Shaping a helical binder for the ribosomal protein uS11c

How can a small protein cover greasy side chains while also accommodating the charges and exposed backbone around them? That is the problem posed by this site on uS11c, a protein of the small ribosomal subunit in land plant chloroplasts. Every structure and every verdict on binding here comes from computation, not experiment.

The target sequence is: MAKLIKKISLRKGKRRIPKGVIHIQASFNNTIVTVTDIRGQVVFWSSAGACGFKGAKKSTPFAAQTAAENAIRVLIDQGMKQAEVMISGPGPGRDTALRAIRRSGVILNFVRDVTPMPHNGCRPPKKRRV

The starting binder, 83 residues long, is: HEEEEEEEEEELEYELRRLRRILKGLMRMLRRAIAEANAGDGDDDGDDAREMIRTLRQMLRFFMRQYLRALRQLRRVRRRRRQ

Predicted starting complex, target first:
Amino acid sequence: MAKLIKKISLRKGKRRIPKGVIHIQASFNNTIVTVTDIRGQVVFWSSAGACGFKGAKKSTPFAAQTAAENAIRVLIDQGMKQAEVMISGPGPGRDTALRAIRRSGVILNFVRDVTPMPHNGCRPPKKRRV
Amino acid sequence: HEEEEEEEEEELEYELRRLRRILKGLMRMLRRAIAEANAGDGDDDGDDAREMIRTLRQMLRFFMRQYLRALRQLRRVRRRRRQ
């Protein structure tokens, strides 16, 4: 896992990303945290599975917290100071991942719920601000 | 009314550009992860590659769904503006 992640995502040194986007996918089976710059270039991603949690342990709030904290460590190393958050899904790690990001000291410009809505008659979720 | 629709169209175009770049990057990562899995012998590196492939596919489905929804919304806004 570490070799593949190193090949794909992270360059140290010259790249700073003061403003970015954090995508949280909180499913019942796994929590995935994806970090991009404002243009959509993927900088880093982490998941409960990538942190070594297996089976039912991937669906725990602790696994989600660990995935978020790993992503936060990379964000801070990249110099990120501001972020937008796109959060999806009702999984048990939703709140813990978001709280870990709030505690990181990164300023959250806004939090948007992008969970898919299956019916035409459903109202869109309200935008959330922090 | 027309300022709000122009603003909505611009926001959707920006969102689609971001999503397209995300999808492109994830697809490149997925192709690399598949190549690594095919080169492995099925040891620990092979298990990591399979977990990475599984996760990247989940991410691609998630962002593709958002892309298609935003595209439909953009088409609706453009149709309304071009009566």
């Amino acid at each position: 896992m570490a070799k593949l992640i190193k090949k794909i995502s992270l360059r140290k040194g010259k790249r700073r990303i003061p403003k970015g986007v954090i995508h949280i996918q909180a499913s019942f089976n796994n929590t995935i945290v994806t970090v991009t710059d404002i243009r959509g270039q993927v900088v880093f991603w982490s998941s409960a599975g990538a942190c070594g949690f297996k089976g039912a342990k991937k669906s725990t709030p602790f696994a989600a917290q660990t995935a978020a904290e790993n992503a936060i460590r990379v964000l801070i190393d990249q110099g990120m100071k501001q972020a937008e958050v796109m959060i999806s899904g009702p999984g048990p790690g939703r709140d813990t991942a978001l709280r870990a990001i709030r505690r990181s000291g990164v300023i959250l410009n806004f939090v948007r719920d992008v969970t898919p809505m299956p019916h035409n008659g459903c109202r869109p979720p309200k935008k959330r601000r922090v | 009314h027309e300022e709000e629709e122009e603003e909505e169209e611009e926001e959707l175009e920006y969102e689609l550009r971001r999503l397209r770049r995300i999808l492109k990057g994830l697809m490149r990562m997925l192709r690399r992860a598949i190549a690594e899995a095919n080169a492995g012998d099925g040891d620990d590196d092979g298990d990591d590659a399979r977990e990475m492939i599984r996760t990247l596919r989940q991410m691609l489905r998630f962002f593709m769904r958002q892309y298609l929804r935003a595209l439909r919304q953009l088409r609706r806004v453009r149709r309304r503006r071009r009566q």

The binder's first helix runs past the target's loop from Ile38 to Val42, and its second crosses the target's strands near Trp45. Each variant makes swaps in the best design so far, initially this starting binder.

What happens on changing glutamate 11 to arginine and arginine 21 to asparagine? Predicted binding is about the same, and neither swap is kept. In the first helix, Asn21 preserves a hydrogen bond to the target's Arg39 backbone but loses contact with target Gln41. Binder Arg11 sits near a like charge, target Arg112.

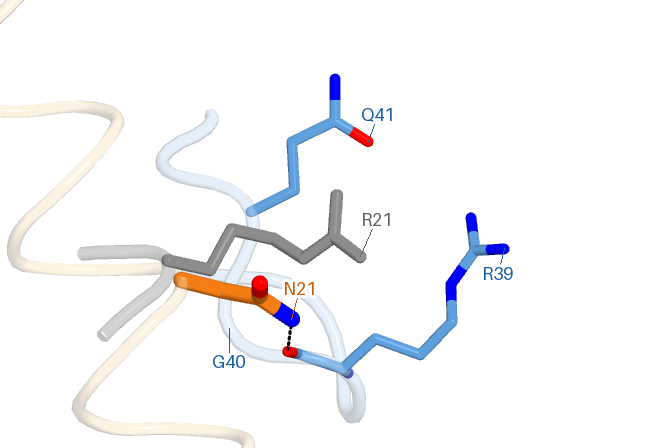
Arginine 21 to asparagine, with the old side chain gray, the new one orange, and target Arg39, Gly40 and Gln41 blue. These views use one predicted model apiece and draw its polar contacts as dashes; the text follows the consensus of the predictions, so the two can differ.

What about glutamate 36 to histidine, glutamate 51 to alanine and glutamine 66 to alanine? Predicted binding is far weaker, with no reliable placement of the binder. The two glutamates originally form salt bridges with target Lys7 and Lys58, so lost charge pairing is a plausible cause.

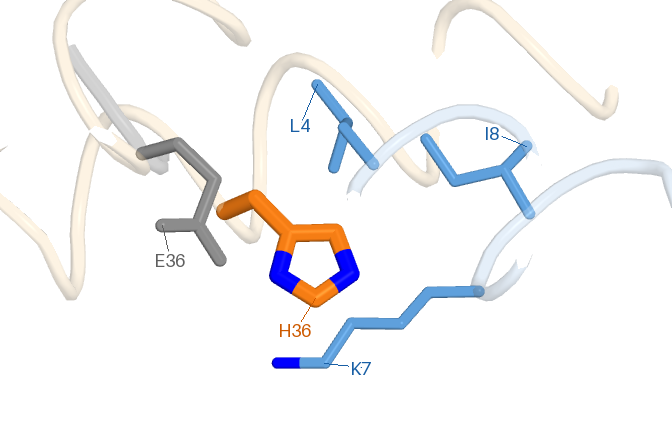
Glutamate 36 to histidine, beside target Leu4, Lys7 and Ile8.

How does the binder fare with arginine 18 to aspartate, leucine 26 to isoleucine and arginine 69 to lysine? It comes out far behind in the prediction, its position uncertain. Binder Arg18 normally pairs with target Glu84, which aspartate might repel, although the other swaps may contribute.

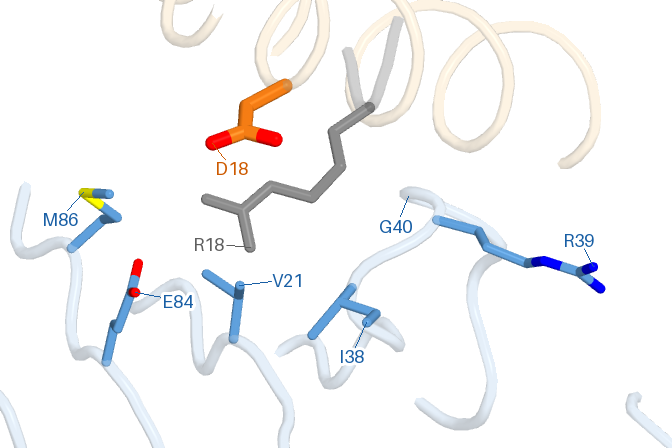
Arginine 18 to aspartate, near target Ile38, Arg39 and Glu84.

What follows from alanine 49 to lysine, threonine 55 to phenylalanine and arginine 69 to methionine, all in the second helix? The trio is predicted to diminish binding sharply, leaving no dependable arrangement. Binder Thr55 fits against target Ile32 and Trp45, where a phenyl ring may lack room.

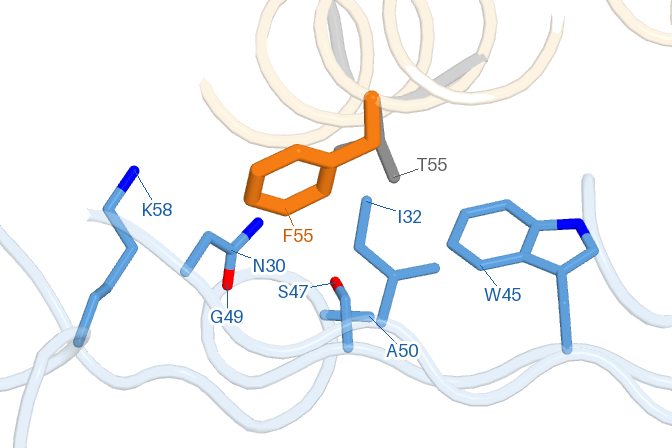
Threonine 55 to phenylalanine, overlaid on the earlier design's pose near target Ile32 and Trp45.

How do leucine 26 to phenylalanine, phenylalanine 62 to tyrosine and arginine 69 to tyrosine perform? Predicted binding is weaker. Binder Phe26 gains contact with target Thr34, Val42 and Trp45, but binder Met59 loses Thr34, and positions 62 and 69 both let go of target Val114. The new packing may come at its neighbors' expense.

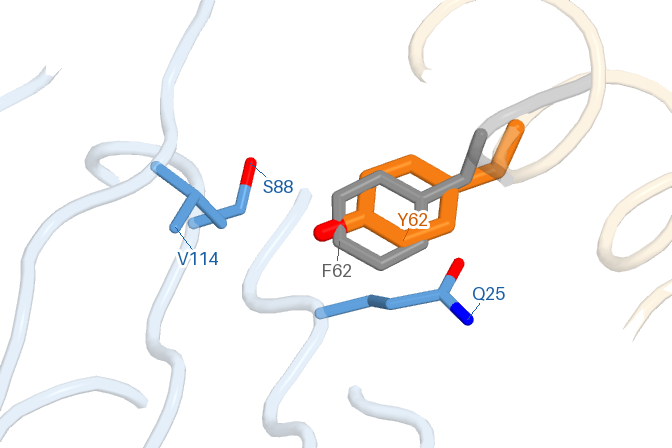
Phenylalanine 62 to tyrosine, with target Gln25, Ser88 and Val114.

What if aspartate 43 to glycine accompanies arginine 69 to tyrosine? The pair is predicted to boost binding, giving a new best design so far. The contacts do not explain why: neither Gly43, in the binder's loop, nor Tyr69 steadily touches the target. The hydrogen bond to target Val114 disappears, as does binder Arg65's packing against target Pro116.

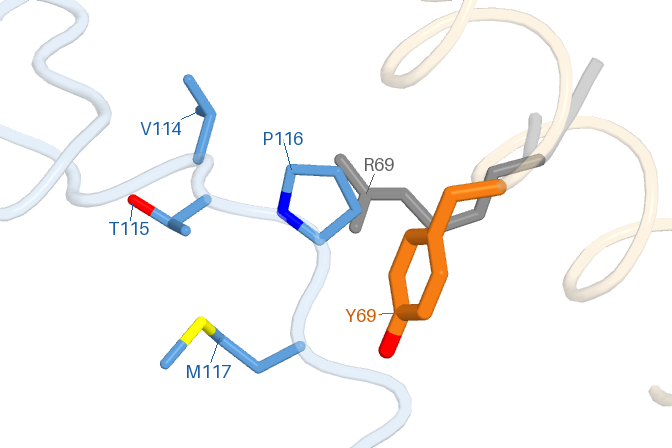
Arginine 69 to tyrosine, alongside target Val114 through Met117.

What comes of glutamate 2 to arginine, glycine 25 to serine and arginine 65 to glutamate? The prediction is roughly level, so these are set aside. Ser25, in the first helix, adds a hydrogen bond to target Gln41 and rests against target Val42, while the other two positions have little or no contact.

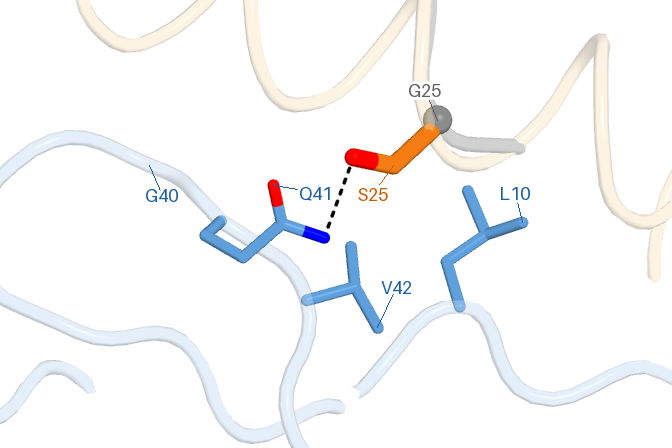
Glycine 25 to serine, near target Leu10, Gln41 and Val42.

And isoleucine 22 to threonine with methionine 29 to glutamine? Predicted binding hardly moves, and the pair is not adopted. Both trade nonpolar packing for hydrogen bonds, binder Thr22 to the target's Gly40 backbone and binder Gln29 to target Trp45. The gains and losses may cancel.

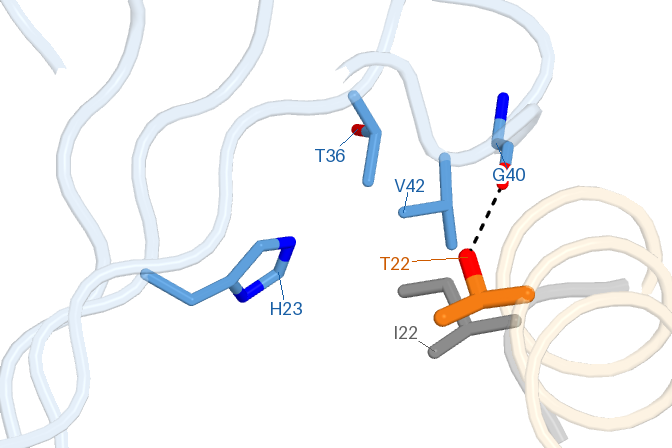
Isoleucine 22 to threonine, with target Thr36, Gly40 and Val42.

Where do tyrosine 14 to phenylalanine, glutamate 36 to aspartate and alanine 49 to leucine lead? They leave predicted binding about the same and are not retained. Binder Phe14 lacks the hydroxyl that bonds to the target's Ile38 backbone, and the shorter Asp36 no longer reaches target Lys7. Neither link seems indispensable.

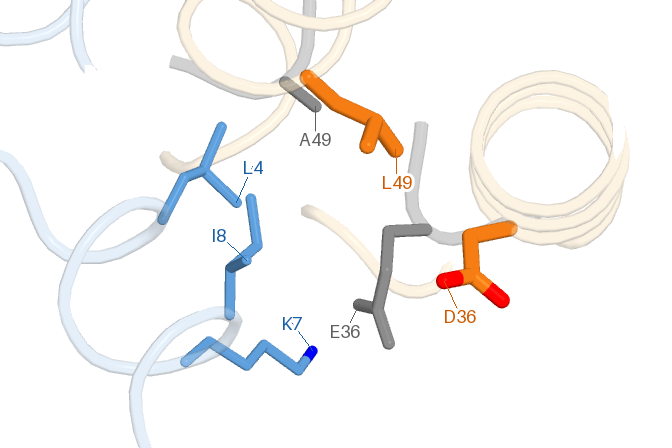
Glutamate 36 to aspartate and alanine 49 to leucine, by target Leu4, Lys7 and Ile8.

What is the effect of alanine 33 to isoleucine, glutamate 51 to methionine and phenylalanine 62 to tyrosine? Predicted binding is much weaker, and the binder cannot be placed with confidence. Methionine cannot reproduce binder Glu51's salt bridge to target Lys58, which may be part of the reason.

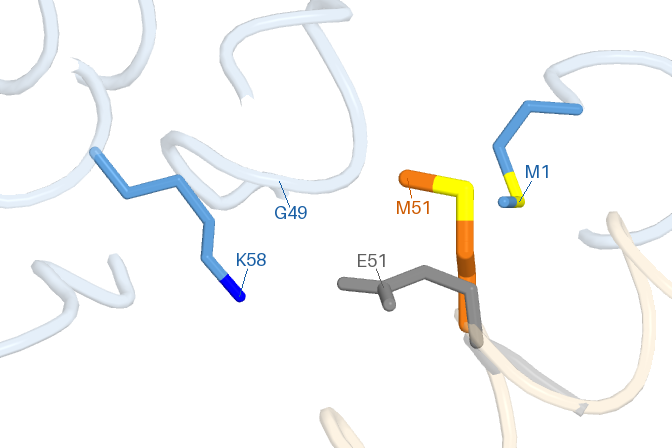
Glutamate 51 to methionine, overlaid on the earlier design's pose near target Met1, Gly49 and Lys58.

How about glutamate 36 to lysine and methionine 52 to tryptophan? This variant comes out far behind in the prediction. Met52, in the second helix, nestles among target Leu4, Ile5, Ile8 and Trp45, whereas the rigid tryptophan touches only Trp45. The charge reversal at binder position 36 also removes the bridge to target Lys7.

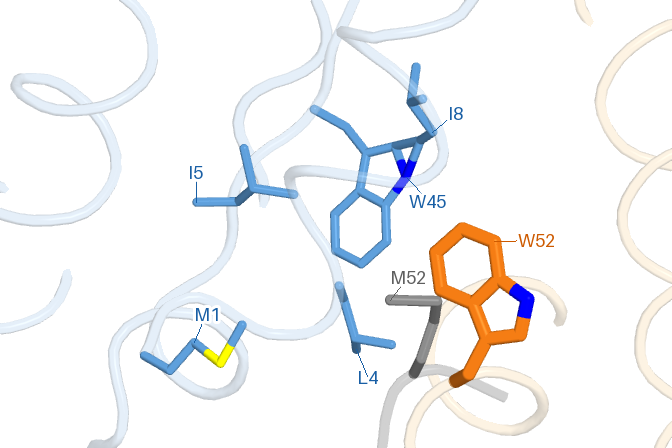
Methionine 52 to tryptophan, among target Leu4, Ile5, Ile8 and Trp45.

What do methionine 52 to phenylalanine and tyrosine 69 to tryptophan do? They are predicted to diminish binding. Binder Phe52 keeps target Ile5 and Trp45 but loses Leu4 and Ile8, suggesting that a ring fits this cluster poorly. Binder Trp69's new contact with target Arg123 apparently does not compensate.

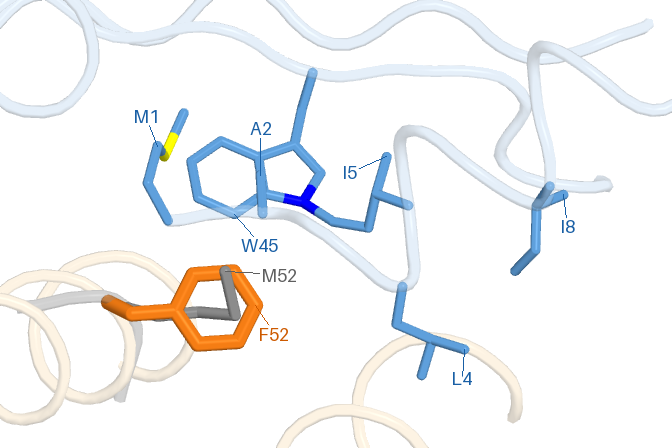
Methionine 52 to phenylalanine, among target Leu4, Ile5, Ile8 and Trp45.

What if the swaps are arginine 21 to asparagine, methionine 52 to glutamate and methionine 59 to leucine? Predicted binding is essentially unchanged, and none is carried forward. Binder Glu52 touches only target Trp45, while binder Leu59 holds target Ile32 and Trp45 but loses Thr34. Lost packing at position 52 therefore seems insufficient to explain the aromatic variants, and shape may matter too.

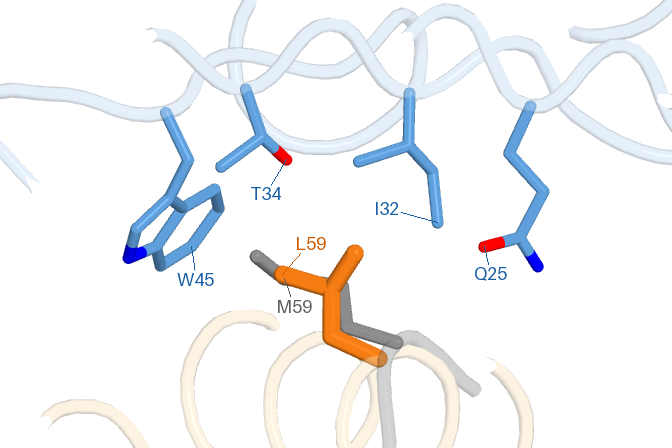
Methionine 59 to leucine, with target Ile32, Thr34 and Trp45.

How does a variant with glutamate 11 to aspartate, glutamate 36 to tryptophan and methionine 52 to isoleucine compare? Its predicted binding is far weaker, with no trustworthy model of the complex. A bulky ring and a branched side chain may fit badly against the target's helix around Leu4, but their effects cannot be separated.

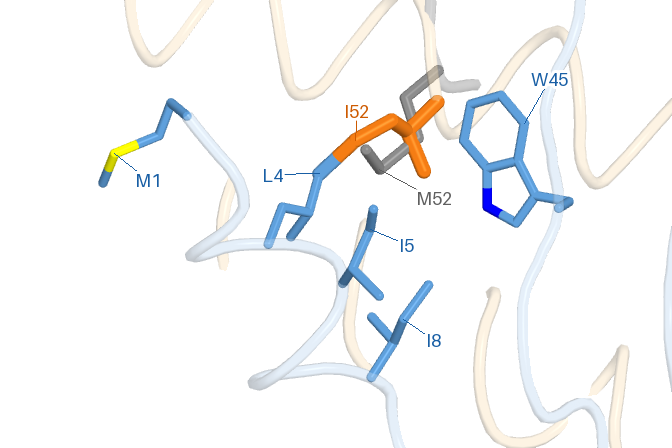
Methionine 52 to isoleucine, near target Leu4, Ile5, Ile8 and Trp45.

What happens when isoleucine 22 to threonine joins glycine 25 to serine and arginine 65 to glutamate? The variant comes out ahead in the prediction and becomes the best design so far. Binder Thr22 hydrogen bonds to the target's Gly40 backbone, and binder Ser25 to target Gln41 and the Val42 backbone. Binder Glu65 only grazes target Pro116. Each swap has already appeared in a variant that ties, so the two small hydroxyl side chains may work together along this loop.

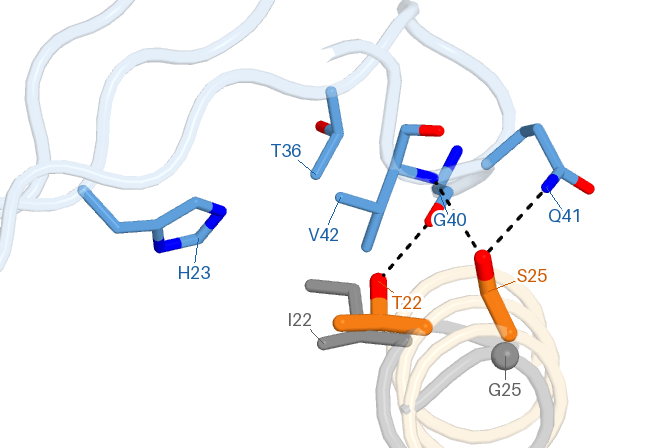
Isoleucine 22 to threonine and glycine 25 to serine, along target Gly40, Gln41 and Val42.

What results from glutamate 51 to glutamine and leucine 56 to alanine? Predicted binding is weaker. The binder's neutral Gln51 bonds to the target's Gly49 backbone but gives up the salt bridge with Lys58, and binder Ala56 is too short to reach target Trp45. Either loss could be responsible.

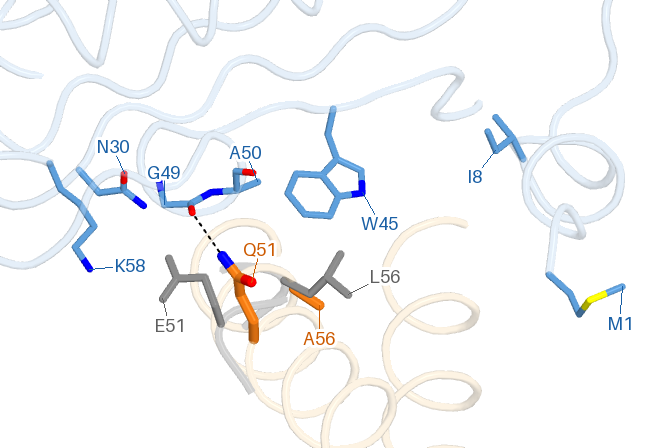
Glutamate 51 to glutamine and leucine 56 to alanine, with target Trp45, Gly49 and Lys58.

And glutamate 11 to methionine with methionine 29 to glutamine? The prediction is about even, so neither stays. Binder Met11 finds no steady partner, while binder Gln29 exchanges packing against target Ile8, Ser9 and Val42 for a hydrogen bond to Trp45, apparently a fair trade.

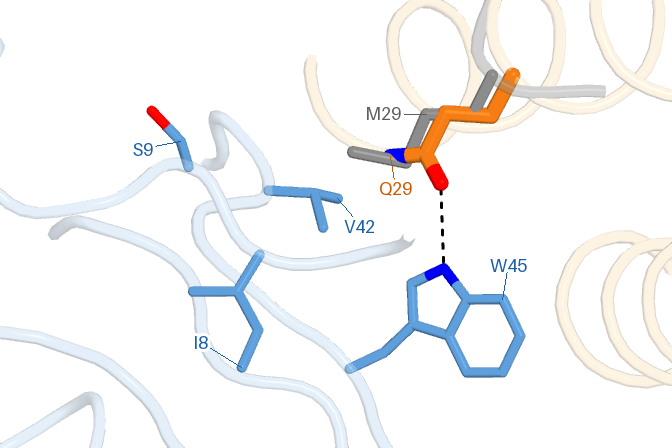
Methionine 29 to glutamine, near target Ile8, Ser9, Val42 and Trp45.

The best design overall carries isoleucine 22 to threonine, glycine 25 to serine, aspartate 43 to glycine, arginine 65 to glutamate and arginine 69 to tyrosine. Its interface is confidently modelled, and its predicted binding is stronger than the starting binder's.

Its sequence is: HEEEEEEEEEELEYELRRLRRTLKSLMRMLRRAIAEANAGDGGDDGDDAREMIRTLRQMLRFFMEQYLYALRQLRRVRRRRRQ

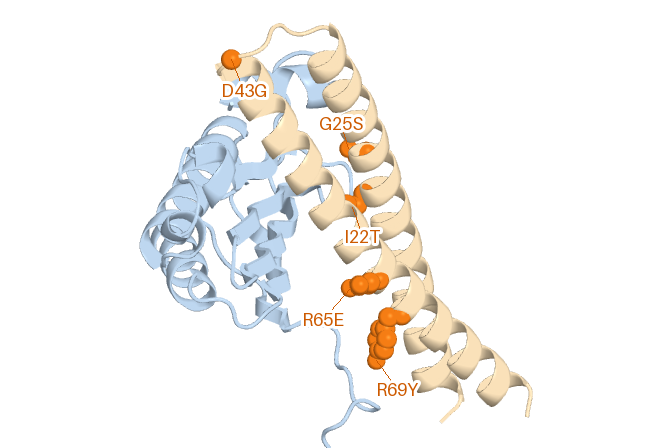
The whole final complex, with the target pale blue, the binder pale orange and side chains that differ from the start as orange spheres.

What, then, does this target want? Along its loop from Gly40 to Val42, the predictions favor small hydrogen bonding side chains, the binder's Thr22 and Ser25 together. Around target Trp45, they favor a binder surface of flexible Met52, compact Thr55 and nonpolar Leu56 and Met59. They also favor keeping binder Glu51 opposite target Lys58 and, on thinner evidence, binder Arg18 opposite target Glu84. Binder Gly43 and Tyr69 are favored as a pair, for no evident contact reason, and position 29 accepts methionine or glutamine.

The predictions disfavor rings at binder positions 36, 52 and 55, tyrosine at 62, a neutral residue at 51, and reversed charges at 18 or 36. Because every variant combines swaps, each of these single-position preferences remains an inference.